Interviewer: What surface does this minibinder cover on its target, the bacterial UPF0311 protein D3874_02860?

Designer: A patch of loops, a strand and a short helix, mixing hydrophobic and acidic side chains. The binder lays its third and fourth helices across it. Structures and outcomes here are computed, not measured, with each mutation's effect inferred from how a predicted interface scores.

Interviewer: The target sequence is: MPQLQSELLFTVFAGLAPPIDIGPSGAGHMLPVYVTGGSFTGPRLRGKVLPGGGDWLRLRADGSGAIDVRICLQTDDGATIFVSYGGRLVIPPEIFAQVMDFGAAQAVDPSRYYFRTNPLFETGSADYAWLNNVVAVGQGRIGDGGVTYEVFAIT

The starting binder, our first working design, is: SSESPKEKLIKLLEKLQEKVGDEEVEKLIKLVKNPESTEEELISQVFRAYFKLKKKGVGISNETFNELFELFWDFVQEKAKEREERERQ

Predicted structure:
């Protein structure tokens, strides 16, 4: 049986502002969530999550979340990296409110909900240009006022 | 108890409304009581009410909100099954 091969690129924390309730627009129930900042650390790169990005989150008719994120990273050595991803956030009803309380959600075992993303990267930095050719998967959890992902390159 | 998901949901919502007195909760109660409401209208309104109450910081526990979501989804699932049965007849 084939197995997916991966290696850890970095762990990232992004601080989140409270969701902005746009409501139903014909494209789902829109709930933008802005990124306030953060940091990332990995074997080959580390740095900060720049403010100004966000998740243009939609809640679907079954209550599941369709993730749609754009953020920028800045490495400690001054490179900038654009990150784009979709994903799925599926939270059982009995823990929905606790998980969506970003300052308290860390008490919930992440295995009790499904939070997965598919990052792609763009950078003009020669030192990090290898990221332009990587497909990644994010394994996320909510808590501590934001989200944390382990981001794995598919190898 | 033989209480229906709808009856349980209305009791919780009315008790919540006594504490918070919020227009979005009142709208949700009206939608739940109205047999003509669609699942889409109901789902949008429960989220609108929830996020408004969280923004206001009204002292409602996450446990109470989780109970709300459990009862709400039980109600919506029952409503959808009843609609499907009527459409098959």
């Amino acid at each position: 049986m084939p197995q997916l091969q991966s290696e850890l690129l970095f762990t990232v924390f992004a601080g989140l502002a409270p969701p902005i309730d746009i409501g139903p627009s014909g494209a789902g129930h829109m709930l933008p969530v802005y990124v306030t900042g953060g940091s990332f650390t990995g074997p080959r790169l580390r740095g900060k999550v720049l403010p100004g990005g966000g998740d243009w989150l939609r809640l679907r008719a079954d209550g599941s979340g369709a993730i749609d994120v754009r953020i920028c990273l800045q490495t400690d050595d001054g490179a900038t990296i654009f990150v784009s991803y979709g994903g799925r956030l599926v939270i059982p009803p009995e823990i929905f409110a606790q998980v969506m309380d970003f300052g308290a959600a860390q008490a919930v075992d992440p295995s009790r909900y499904y939070f997965r993303t598919n990052p792609l990267f763009e950078t003009g930095s020669a030192d990090y240009a290898w990221l332009n050719n990587v497909v990644a998967v994010g394994q996320g959890r909510i808590g501590d006022g934001g989200v944390t992902y382990e981001v794995f390159a598919i190898t | 108890s033989s209480e229906s998901p709808k009856e349980k949901l209305i009791k919780l919502l009315e008790k919540l409304q006594e504490k918070v007195g919020d227009e979005e909760v009142e709208k949700l109660i009206k939608l739940v009581k109205n047999p003509e409401s669609t699942e889409e209208e109901l789902i949008s309104q429960v989220f609108r009410a929830y996020f408004k109450l969280k923004k206001k910081g009204v002292g409602i526990s996450n446990e109470t909100f989780n109970e709300l979501f459990e009862l709400f989804w039980d109600f919506v699932q029952e409503k959808a099954k009843e609609r499907e049965e009527r459409e098959r007849q």

What about phenylalanine in place of the binder's Asn66, with aspartate in place of Glu70?

Designer: Asn66 hydrogen-bonds to the target backbone at Glu94, Phe96 and Ala97, while Glu70 lies against Pro93 and the like-charged Glu94. The variant ranks far worse. Phe66 rests on the target's Ala97 and Gln98 without those bonds, and Asp70 has no steady partner. The ring may be too bulky here.

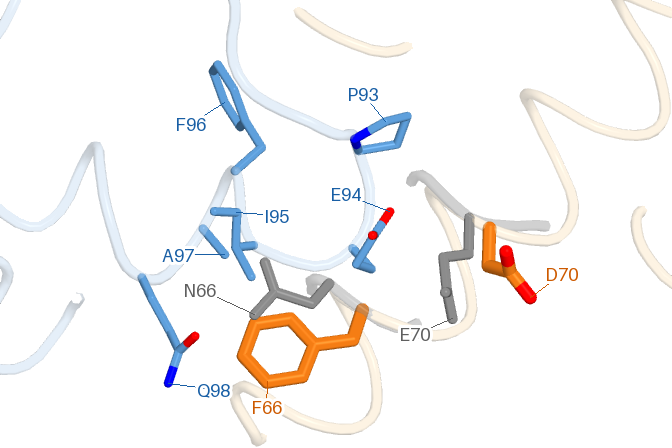
Phenylalanine in place of Asn66 and aspartate in place of Glu70 near target Pro93 to Gln98, with old side chains gray, new ones orange and target residues blue. Only one of the repeated predictions is pictured each time, with dashes for its possible hydrogen bonds; the text goes by what most predictions agree on, which may be fewer bonds.

Interviewer: Leucine in place of Ser44, and histidine in place of Glu70?

Designer: Ser44 touches the target's Pro24 and hydrogen-bonds to His29; Glu70 meets Pro93 and Glu94. Predicted binding is much worse, with no reliable pose. Leucine cannot make serine's bond, which may contribute.

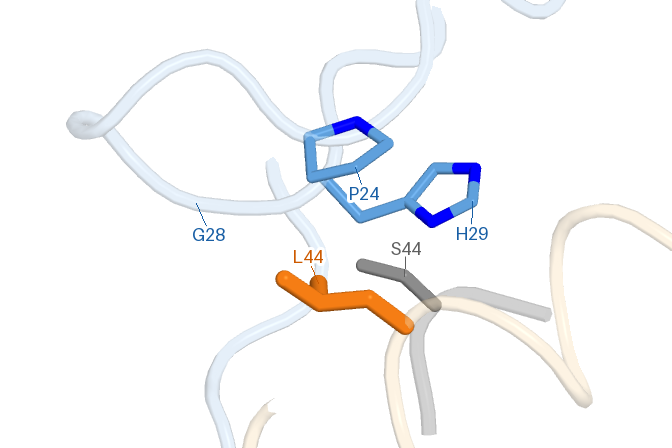
Leucine in place of Ser44, near target Pro24 and His29.

Interviewer: Phenylalanine in place of Tyr50, with asparagine in place of Lys54?

Designer: Tyr50 sits on the target's Phe96 and Ala97, bonding to the latter's backbone, and Lys54 forms a salt bridge with Asp101. This pair is far inferior by the score, and its placement is uncertain. Losing the hydroxyl, the charge or both could explain it.

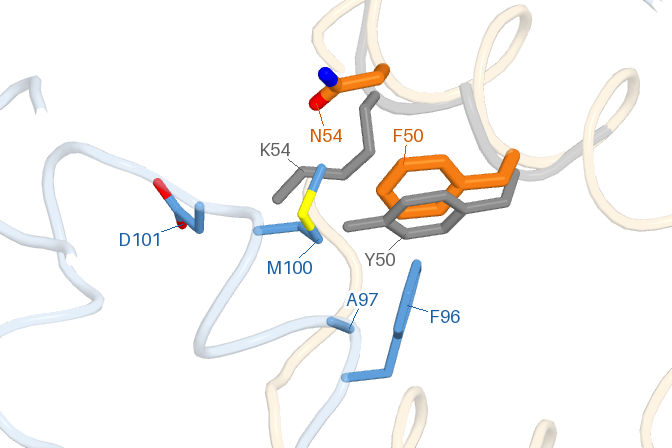
Phenylalanine in place of Tyr50 and asparagine in place of Lys54, overlaid on the earlier pose near target Phe96, Ala97 and Asp101.

Interviewer: And histidine in place of Tyr50, with arginine in place of Lys54?

Designer: These replace the same partners of the target's Phe96, Ala97 and Asp101. The variant ranks much worse and finds no dependable pose. Arginine keeps the charge, so I suspect the smaller, more polar ring, though neither mutation is isolated.

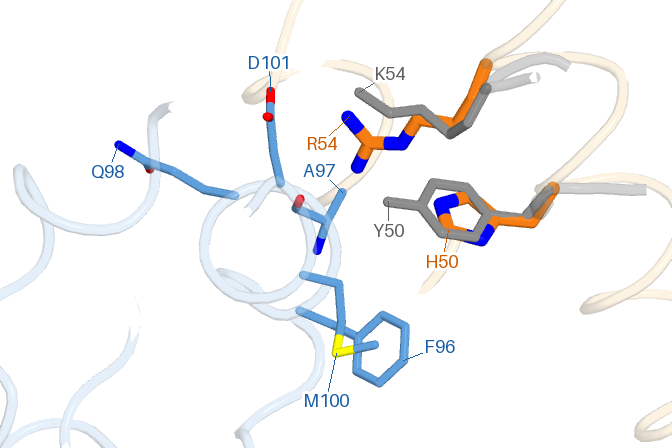
Histidine in place of Tyr50 and arginine in place of Lys54, overlaid on the earlier pose near target Phe96, Ala97 and Asp101.

Interviewer: Methionine in place of Ser44, plus lysine in place of Arg48?

Designer: Ser44 bonds to the target's His29, and Arg48 pairs with Asp21. The variant is predicted to bind far worse, without a clear docking position. Methionine may crowd the loop, and lysine offers fewer hydrogen bonds than arginine.

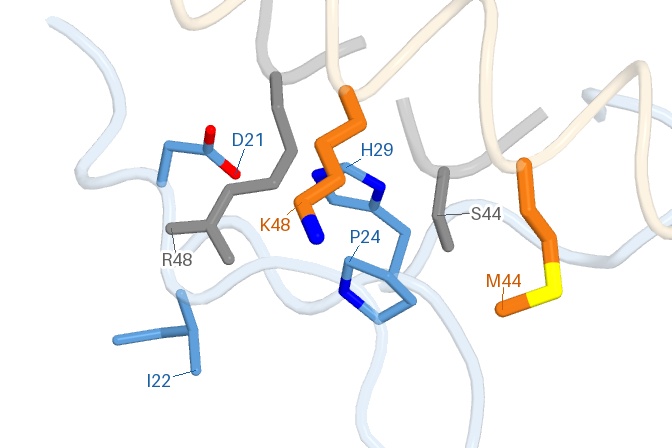
Methionine in place of Ser44 and lysine in place of Arg48, near target Asp21, Pro24 and His29.

Interviewer: Valine in place of Ile43, and methionine in place of Trp73?

Designer: Ile43 touches the target's Ala61, while Trp73 covers Asp62, Gly63 and Pro93. This ranks better and becomes the working design. Val43 keeps Ala61, Met73 rests on Pro93, and the binder's Glu70 leaves that proline. Smaller side chains may let the helices settle more comfortably.

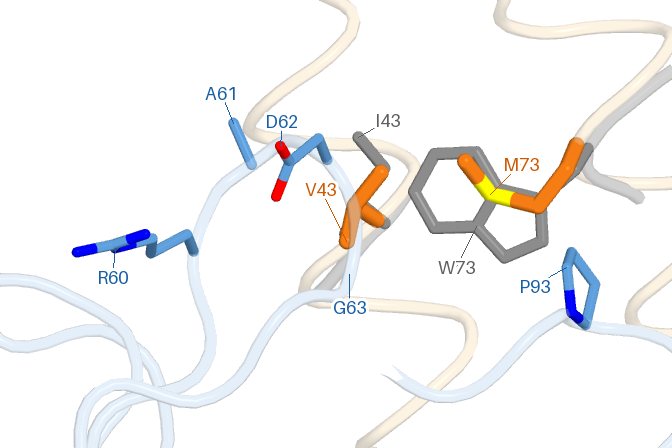
Valine in place of Ile43 and methionine in place of Trp73, near target Ala61, Asp62 and Pro93.

Interviewer: Phenylalanine in place of Tyr50, with tryptophan in place of Glu70?

Designer: Tyr50 now contacts the target's Phe96 and Ala97 without its hydrogen bond, and Glu70 sits near Glu94. By the score, the variant is far inferior, with no trustworthy pose. Tryptophan may be too large, or the tyrosine hydroxyl may still matter.

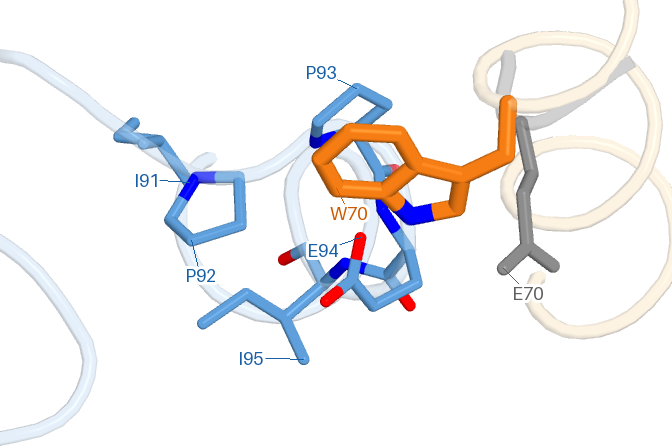
Tryptophan in place of Glu70, overlaid on the earlier pose near target Pro93 and Glu94.

Interviewer: Histidine in place of Asn66, and glutamate in place of Phe69?

Designer: Asn66 bonds to the target's backbone, and Phe69 lies on Pro93 and Phe96. Predicted binding is far worse, and the pose unresolved. A charge against those hydrophobic rings is probably costly, and histidine adds bulk nearby.

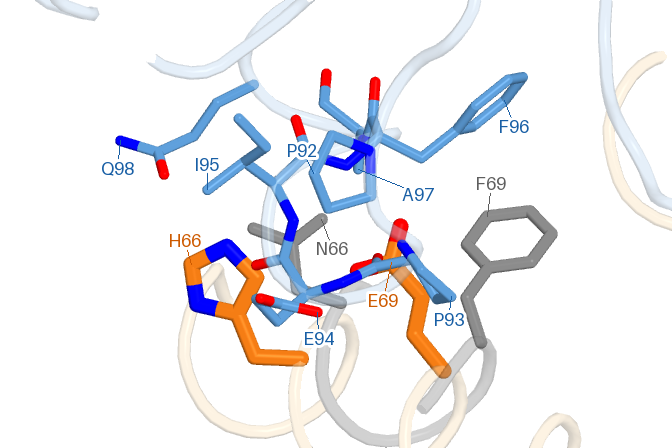
Histidine in place of Asn66 and glutamate in place of Phe69, overlaid on the earlier pose near target Pro93 to Gln98.

Interviewer: Isoleucine in place of Val43, with phenylalanine in place of Lys54?

Designer: Val43 touches the target's Ala61, and Lys54 now only grazes Asp101. The variant ranks much worse, with no convincing placement. The starting binder accommodates isoleucine, so suspicion falls on phenylalanine beside an acidic residue.

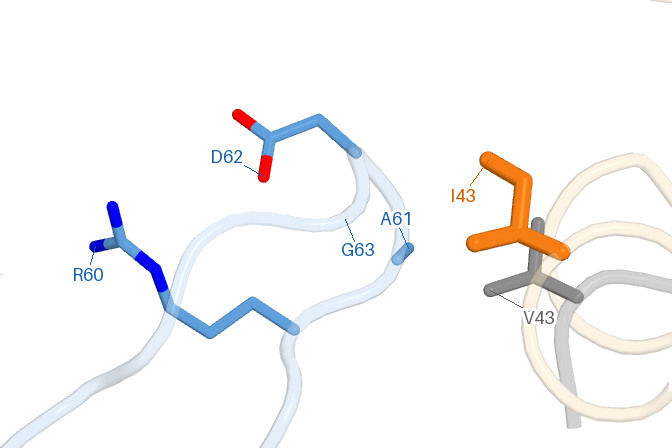
Isoleucine in place of Val43, near target Ala61 and Asp62.

Interviewer: Tryptophan in place of Phe47, and alanine in place of Arg48?

Designer: Phe47 nestles against the target's Leu59, Gly63 and Phe96, while Arg48 pairs with Asp21. This is predicted to bind much worse. Trp47 keeps those partners, but Ala48 loses the salt bridge, and the binder's Val43 slips off Ala61. Lost charge pairing and a larger ring could both contribute.

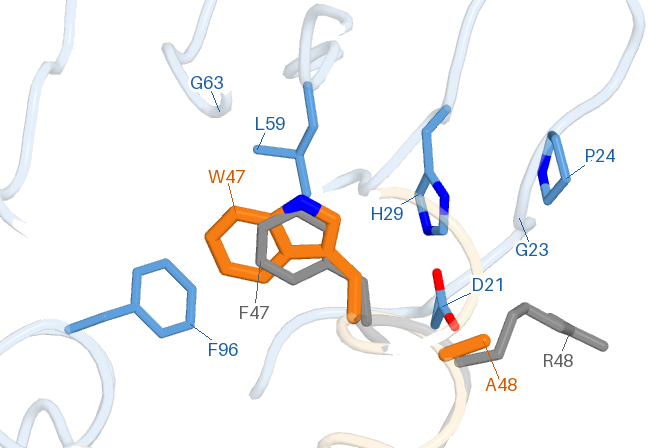
Tryptophan in place of Phe47 and alanine in place of Arg48, near target Asp21, Leu59 and Phe96.

Interviewer: Arginine in place of Phe47, with aspartate in place of Asn62?

Designer: Phe47 occupies that hydrophobic patch, and Asn62 touches the target's Ala97 and Gln98 and bonds to Asp101. The result is far inferior by the score, with no settled pose. Arginine would bury a charge, and aspartate would likely repel Asp101.

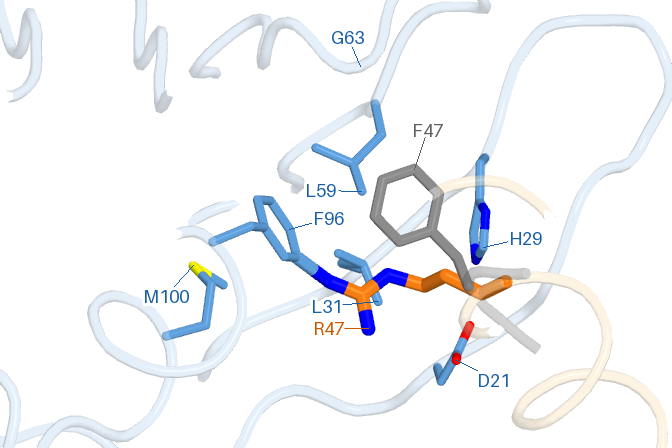
Arginine in place of Phe47, near target Leu59, Gly63 and Phe96.

Interviewer: Phenylalanine in place of both Tyr50 and Asn66?

Designer: Both contact the target's Ala97 and Phe96, Asn66 through backbone bonds. The variant ranks far worse and cannot be placed reliably. Each mutation strips a polar group, and a ring at 66 may also crowd the backbone.

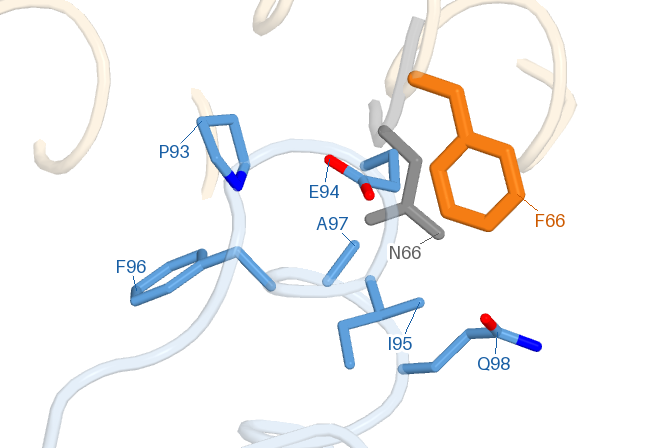
Phenylalanine in place of Asn66, near target Glu94, Phe96 and Ala97.

Interviewer: Tryptophan in place of Val46, and valine in place of Glu70?

Designer: Val46 has no steady target partner, and Glu70 sits near the target's Glu94. This pair is superior by the score and becomes the working design. Val70 packs against Pro93 and Glu94, plausibly replacing repulsion with a snug contact. Trp46 makes no lasting target contact, though an indirect contribution remains possible.

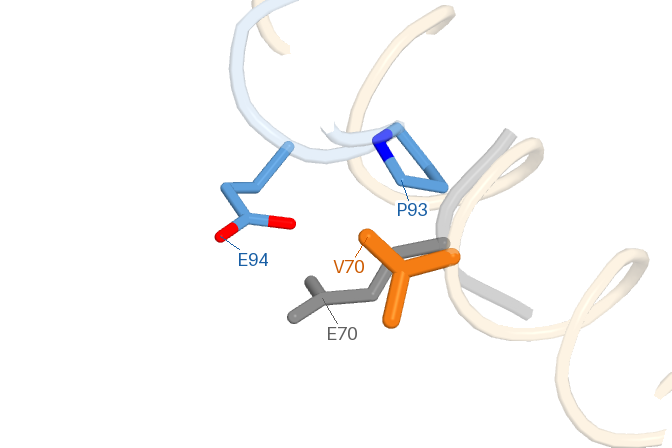
Valine in place of Glu70, near target Pro93 and Glu94.

Interviewer: Glutamate in place of Phe47, with leucine in place of Phe65?

Designer: Phe47 meets the target's Leu59, Gly63 and Phe96; Phe65 just brushes Ala97. The variant is predicted to bind far worse, and its pose is doubtful. A charge in the hydrophobic patch is again the likely cost.

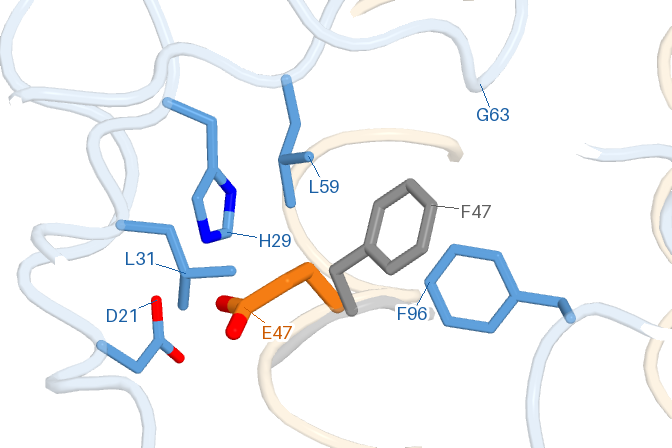
Glutamate in place of Phe47, overlaid on the earlier pose near target Leu59, Gly63 and Phe96.

Interviewer: Proline in place of Leu9, and glycine in place of Asn66?

Designer: Leu9, in the first helix, has no steady target contact, while Asn66 makes its backbone bonds. The variant ranks about the same, so the working design stays. Pro9 also lacks a partner, and Gly66 only skims the target's Pro93 and Glu94. Those bonds appear dispensable here, suggesting that bulk is the trouble with rings at 66.

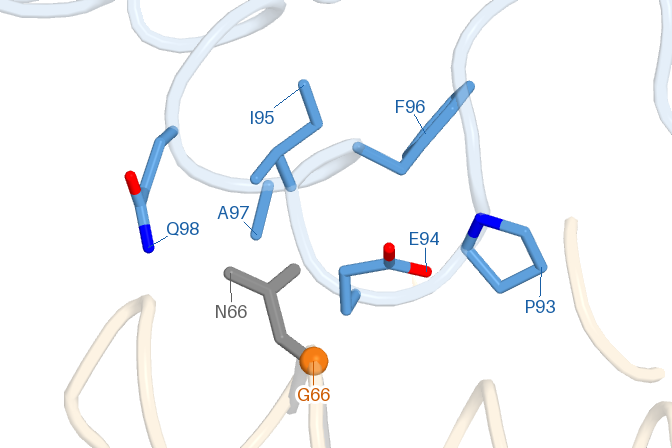
Glycine in place of Asn66, near target Pro93 to Gln98.

Interviewer: Leucine in place of Tyr50, with isoleucine in place of Phe65?

Designer: Tyr50 covers the target's Phe96 and Ala97, and Phe65 grazes Ala97. This ranks much worse. Ile65 reaches Ala97, but Leu50 keeps only Phe96, and the binder's Phe51 loses Pro19, Phe96 and Met100. The aromatic cluster seems to loosen.

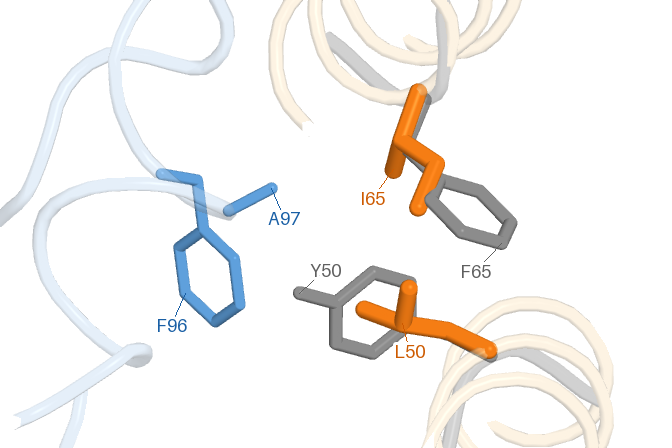
Leucine in place of Tyr50 and isoleucine in place of Phe65, near target Phe96 and Ala97.

Interviewer: Which design stands highest overall?

Designer: The one carrying Val43, Trp46, Val70 and Met73. It ranks better than the start, with a confidently predicted interface.

Its sequence is: SSESPKEKLIKLLEKLQEKVGDEEVEKLIKLVKNPESTEEELVSQWFRAYFKLKKKGVGISNETFNELFVLFMDFVQEKAKEREERERQ

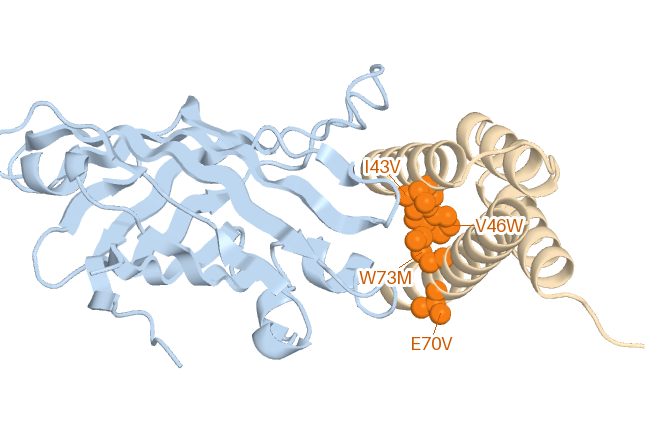
The final complex, with the target pale blue, the binder pale orange and side chains that differ from the start as orange spheres.

Interviewer: So what does this target want from a binder?

Designer: The predictions favor an aromatic core of Phe47, Tyr50, Phe51 and Phe69 around the target's Phe96, extending to Leu59, Met100 and Pro93. Around it they favor polar partners: binder Ser44 for His29, Arg48 for Asp21 and Asn62 for Asp101, with Lys54 retained nearby. Position 66 suits something small, and modest hydrophobic side chains suit 43, 70 and 73.

They disfavor charges in the core, rings at 66, larger side chains at 44, replacements for Tyr50, and acids facing the target's Glu94 or Asp101. Since the mutations all come in pairs, each single-position preference remains an inference.